# A nanobody against a bacterial DUF1801 domain-containing protein

The binder covers a mostly helical surface of this bacterial DUF1801 domain-containing protein, where a hydrophobic patch lies between charged side chains. All structures and binding effects described here are computed, and none is measured.

Target sequence: MTVDEYIVASPDVARPILRRIREMAVVLCPDAHETISYKMPALRQGRVFLYYAGFKHHIGIYPPVKAPAELVEALKPHRGPKGNLQFRYADGIPYDLVERVILSLHTEYASGAASAGAESRQ

Starting nanobody: QVQLQESGGGLVQAGGSLRLSCAASGSDISKYYVGWYRQAPGKQREFVAISASNGENYAGSVKGRFTISRDNAKNTVYLQMNSLEPEDTAVYYCNVRYDFERYWGQGTQVTVSA

Predicted complex (target, then binder):
Amino acid sequence: MTVDEYIVASPDVARPILRRIREMAVVLCPDAHETISYKMPALRQGRVFLYYAGFKHHIGIYPPVKAPAELVEALKPHRGPKGNLQFRYADGIPYDLVERVILSLHTEYASGAASAGAESRQ
Amino acid sequence: QVQLQESGGGLVQAGGSLRLSCAASGSDISKYYVGWYRQAPGKQREFVAISASNGENYAGSVKGRFTISRDNAKNTVYLQMNSLEPEDTAVYYCNVRYDFERYWGQGTQVTVSA
């Protein structure tokens, strides 16, 4: 399965949103490679740092954002019951916030040192 | 149609600084992702920096030394390059992107001598 095939098979409301998130991620992270992981679109640069999926009522984005603190605070309204990010279609997709999420995840997980992404760095 | 003109390249000693400019015309670049790429002789063009509405990103080899910025009033993007190394020697290209639109400048040469 390719990312294109995943998007085509997604709910109608999700397809243009997924295409926009995909473009955003690829443009912002040009050294990353697209893949499918856990049966959803993902980006890898050394390791997978971004997963995104279109569900019936929302977009899911993974893994959890750990920093910066103001972004974590801004994301609280978008956490599902298990703490995962859910951006409901009915609420409108906050693309400016999604952009910040992509950049934060790249910084945290794609810096070339496996597992070192949890370390606080300057 | 967006047209891009790079300037600010030149010869500089290792450890020195340069500021590259990319002047855009034909459209307001505020809606675009704007970036810098470089190509050394015999190498593939590589990513340097990208500016978005809510942040920026850098190649690992330049992070902490290079800073991308915008001046929307002048429709211009900058790359401040500090602590330059001989390995930074390349032709630097400005790039703008929005949706499937992609525009490239002609490039400006940066040469860093030991």

Numbering runs sequentially along each chain, without an antibody scheme. The target's V27 and L28 form the patch, with E23 to one side and D96, E99 and R100 on another helix. Each mutant is built from and compared with the current lead, initially the starting nanobody.

## CDR2 and its surroundings

What happens with N to H at position 54, N to F at position 57 and D to R at position 99?

Result: The mutant is predicted to destabilize the complex greatly. In the lead, binder N54 hydrogen-bonds to target D96 and E99, N57 to the backbone of target L28, and the D99 backbone to target E23. The mutant cannot be placed reliably, so its contacts are unknown.

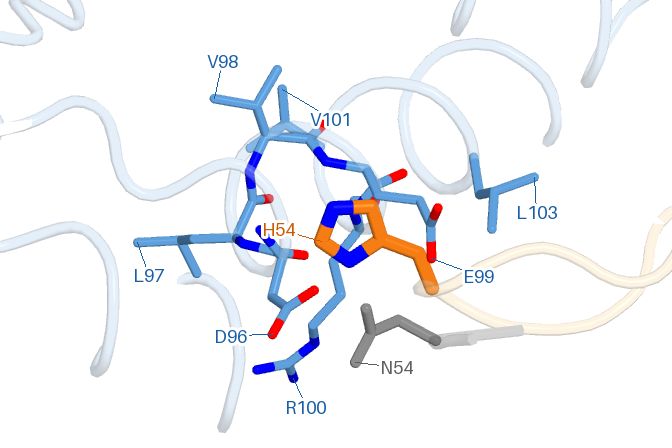
N to H at position 54, overlaid on the lead's pose near target D96, E99 and R100, with the old side chain gray, the new one orange and target residues blue. Each close-up shows one of several predicted models, with close polar atoms joined by dashes; the discussion ignores those that don't recur across predictions.

How does the binder fare with Y to S at position 33 and N to F at position 54?

Result: Predicted binding is sharply reduced, with no dependable pose. Binder Y33 covers target V27 and L28 and hydrogen-bonds to E99. Serine probably cannot span that distance, but the loss of binder N54's polar side chain may matter too.

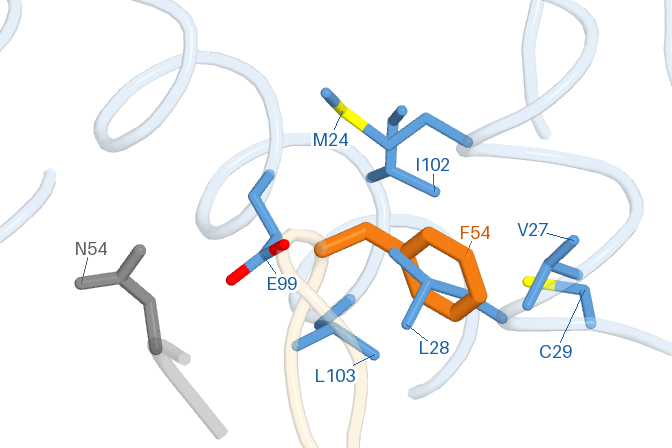
N to F at position 54, overlaid on the lead's pose near target L28, E99 and L103.

What follows from N to G at position 54, E to P at position 56 and N to R at position 57?

Result: This is a large predicted loss, and the binder's placement is uncertain. Binder E56 only grazes target L103, but both asparagines make hydrogen bonds. Glycine and proline may also reshape CDR2.

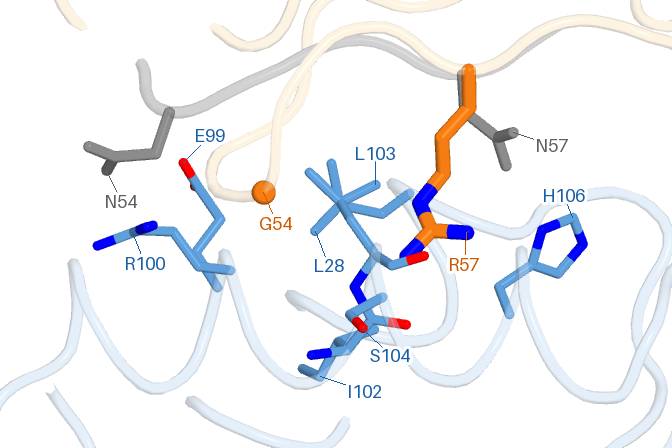
N to G at position 54 and N to R at position 57, overlaid on the lead's pose near target L28, E99 and L103.

## Around the hydrophobic patch

What is the effect of N to R at position 57 with R to F at position 97?

Result: The mutant is far less likely to bind, by the model, and has no trustworthy pose. Bulky replacements might disturb binder N57's bond to the target L28 backbone, binder R97's contact with target V27, or both.

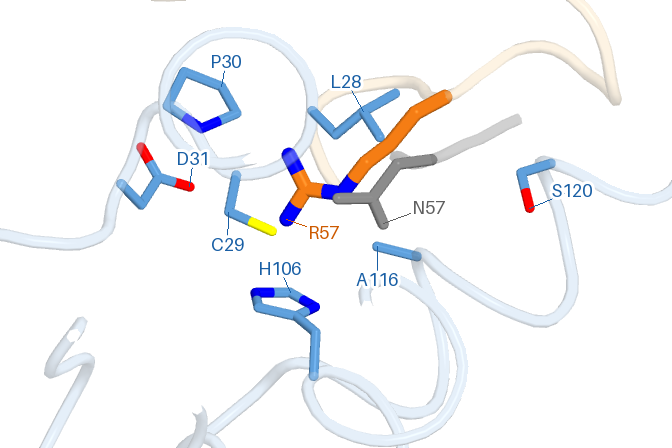
N to R at position 57, near target L28, P30 and D31.

What does I to L at position 50 do?

Result: It is predicted to be strongly deleterious. Binder I50 rests against target V27 and L28, whereas the mutant has no reliable placement. Leucine is the same size but branches differently, suggesting that shape matters here.

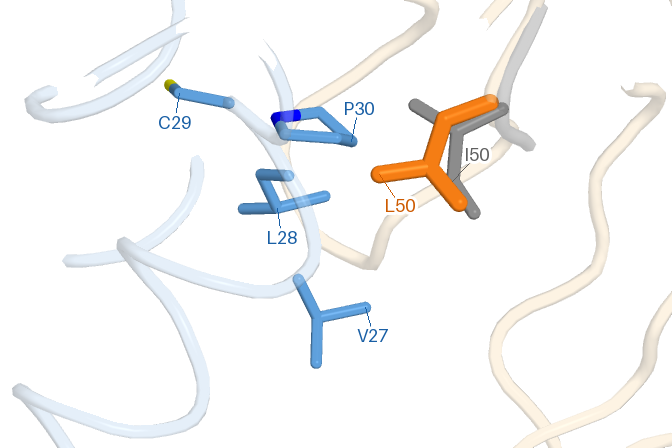
I to L at position 50, overlaid on the lead's pose near target V27 and L28.

How does R to V at position 97 perform?

Result: This is a large predicted gain, and the mutant becomes the current lead. Like arginine, valine touches target V27, and a compact, uncharged side chain plausibly suits that nonpolar neighbour better. Binder F100 gains side-chain contact and a backbone hydrogen bond with target E23, while binder D99 no longer holds its like charge close to E23.

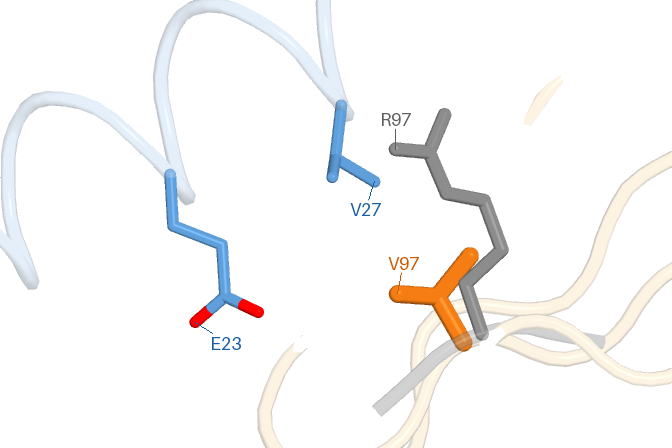
R to V at position 97, beside target E23 and V27.

What comes of I to V at position 50, N to F at position 54 and G to L at position 55?

Result: Predicted binding is reduced. Binder V50 keeps contact with target L28, F54 meets target Y95, D96 and E99, and L55 reaches R100 and L103. The pose shifts, and binder D99 forms a salt bridge with target R19. These gains may not repay the hydrogen bonds lost from the side chains of binder N54 and Y33.

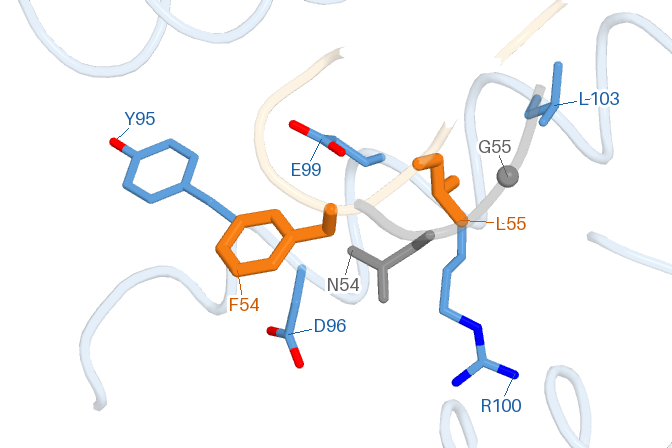
N to F at position 54 and G to L at position 55, near target D96, E99, R100 and L103.

What is expected of Y to F at position 33?

Result: It is predicted to destabilize the complex. The ring still covers target V27 and L28 and adds M24, but without a hydroxyl it cannot hydrogen-bond to E99. That bond probably helps in this pose.

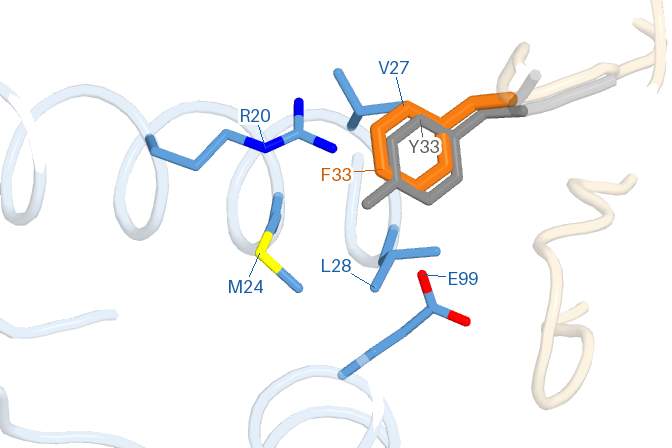
Y to F at position 33, among target M24, V27, L28 and E99.

And Y to V at position 33?

Result: Predicted binding is greatly reduced, and no pose is credible. Valine lacks both the hydroxyl that reaches target E99 and the ring that covers V27 and L28. Set beside phenylalanine's milder loss, this suggests that the ring itself matters.

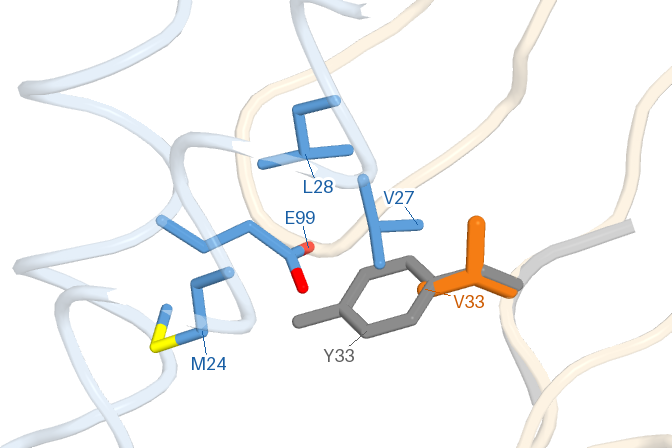
Y to V at position 33, overlaid on the lead's pose near target V27, L28 and E99.

## Along the helix bearing target E99

How does the complex respond to A to V at position 52, E to K at position 56 and D to E at position 99?

Result: The set is predicted to be highly deleterious, leaving the pose unresolved. Binder A52 lies against target E99, while binder E56 and D99 only brush target L103 and E23, respectively. Crowding at position 52 is one possible cause.

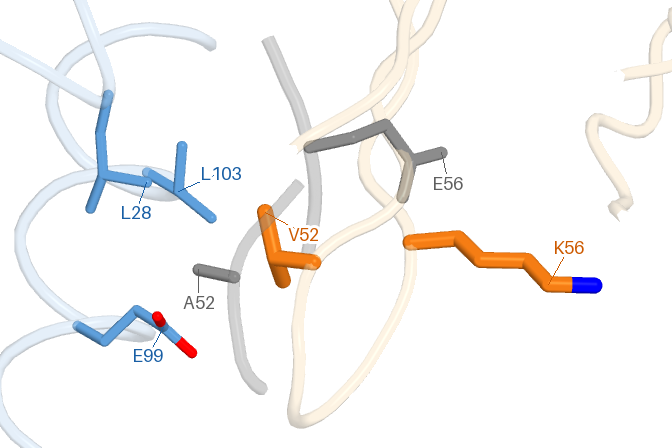
A to V at position 52 and E to K at position 56, near target L28, E99 and L103.

What about G to E at position 55 with N to M at position 57?

Result: The mutant is much less likely to bind, by the model, and cannot be positioned with confidence. Binder G55, which skims target L103, acquires a charge near an acidic surface. Methionine also lacks the amide of binder N57, which bonds to the target L28 backbone. Either change could be responsible.

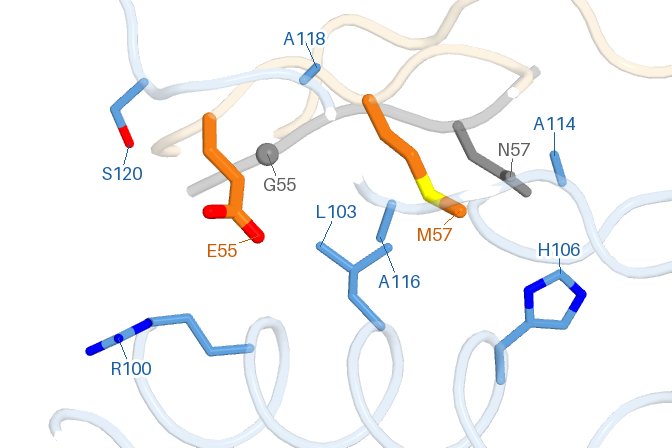
G to E at position 55 and N to M at position 57, near target R100, L103 and H106.

What does S to G at position 53 bring?

Result: This is a predicted loss. The backbone hydrogen bond to target E99 survives, and binder Y33 gains contact with target M24 and E99, so the contacts do not explain it.

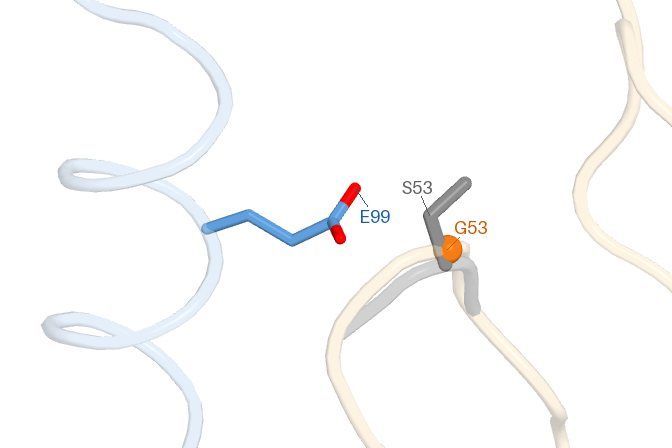
S to G at position 53, beside target E99.

What happens with S to F at position 53, E to S at position 56 and Y to R at position 98?

Result: The set is predicted to stabilize the complex, and this mutant becomes the current lead. Binder F53 keeps the backbone bond to target E99 and adds side-chain contact, while A52 reaches target L28. Binder position 56 stays marginal, and 98 has no consistent target contact. Lower negative charge might also suit this surface, but no single substitution can take the credit.

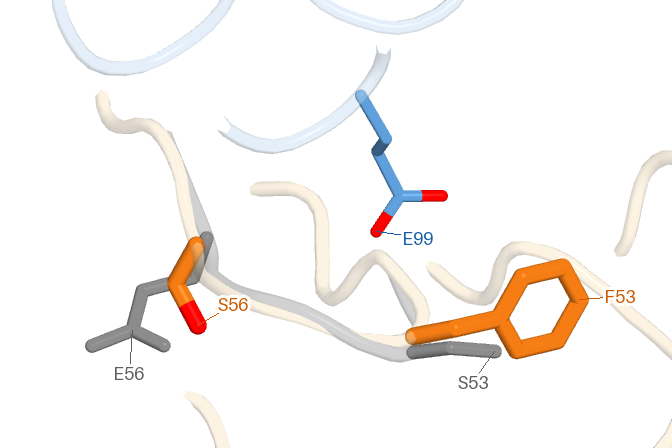
S to F at position 53 and E to S at position 56, with target E99.

How does N to V at position 54 fare?

Result: It is predicted to be deleterious. Valine keeps the backbone bond to target E99 and touches D96, E99 and R100. It gives up asparagine's side-chain hydrogen bond to E99, a likely cost in this setting.

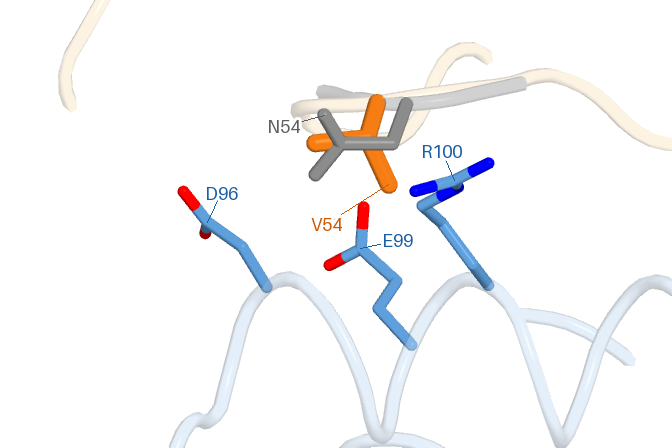
N to V at position 54, near target D96, E99 and R100.

What about A to G at position 52 together with N to V at position 54?

Result: Predicted binding is improved, making this the current lead. Binder V54 makes the same contacts as in the previous mutant, while G52 scarcely meets target L28 and E99, which alanine lay against. The pose shifts: binder G55 gains a backbone bond to E99, and Y33 loses its E99 bond but reaches target E23 and M24. Since valine alone is a predicted loss, glycine makes the difference in this pairing, perhaps by letting CDR2 settle differently. Glycine is not tested alone.

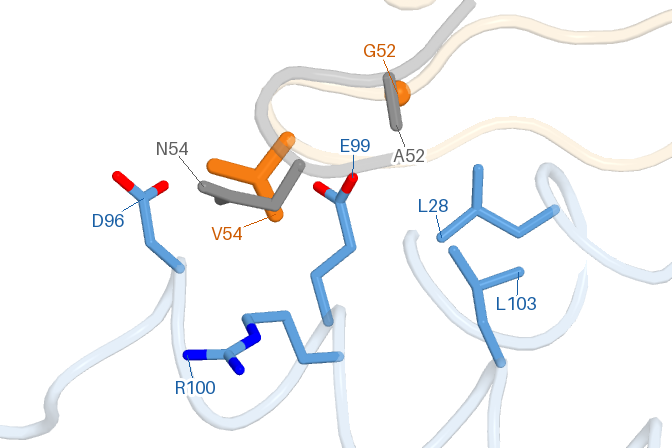
A to G at position 52 and N to V at position 54, near target L28, D96, E99 and R100.

## The CDR3 edge

What is the effect of F to H at position 100?

Result: Predicted binding is essentially unchanged, and the current lead stays. Histidine loses phenylalanine's contact with target R22 but keeps both the contact and the backbone bond with E23, suggesting that R22 adds little.

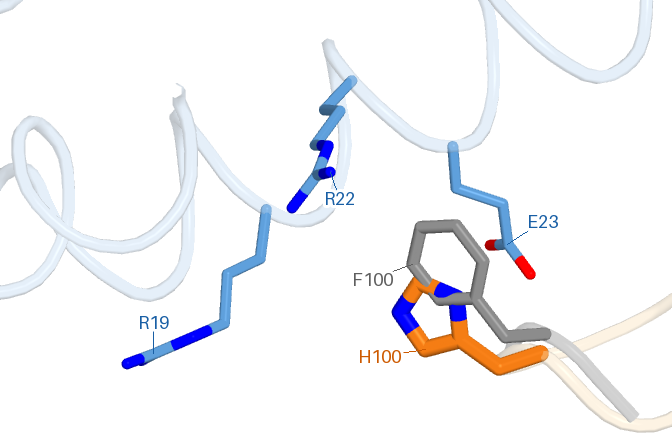
F to H at position 100, near target R19, R22 and E23.

## The whole interface

The best design carries G52, F53, V54, S56, V97 and R98. Its modelled interface is confident, and its predicted binding is greatly improved over the start.

Final nanobody: QVQLQESGGGLVQAGGSLRLSCAASGSDISKYYVGWYRQAPGKQREFVAISGFVGSNYAGSVKGRFTISRDNAKNTVYLQMNSLEPEDTAVYYCNVVRDFERYWGQGTQVTVSA

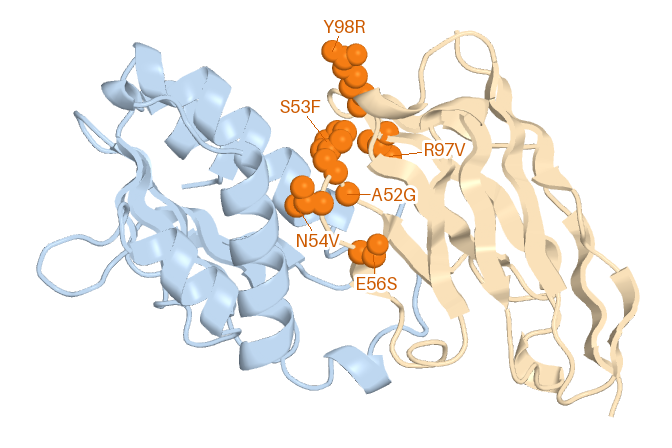
The final complex, with the target pale blue, the binder pale orange and side chains that differ from the start as orange spheres.

Over target V27 and L28, the predictions favor well-fitted hydrophobic side chains: tyrosine at binder position 33, isoleucine at 50 and compact valine at 97. They favor a CDR2 that offers target E99 backbone hydrogen bonds from binder positions 53 to 55, with valine at 54 when glycine occupies 52. Binder N57 keeps its bond to the target L28 backbone, and either phenylalanine or histidine at binder position 100 suits target E23.

The predictions disfavor a small side chain at binder position 33, leucine at 50, glycine at 53, and valine at 54 beside alanine at 52. Every mutant replacing binder N57 is also a large predicted loss, although each carries other substitutions.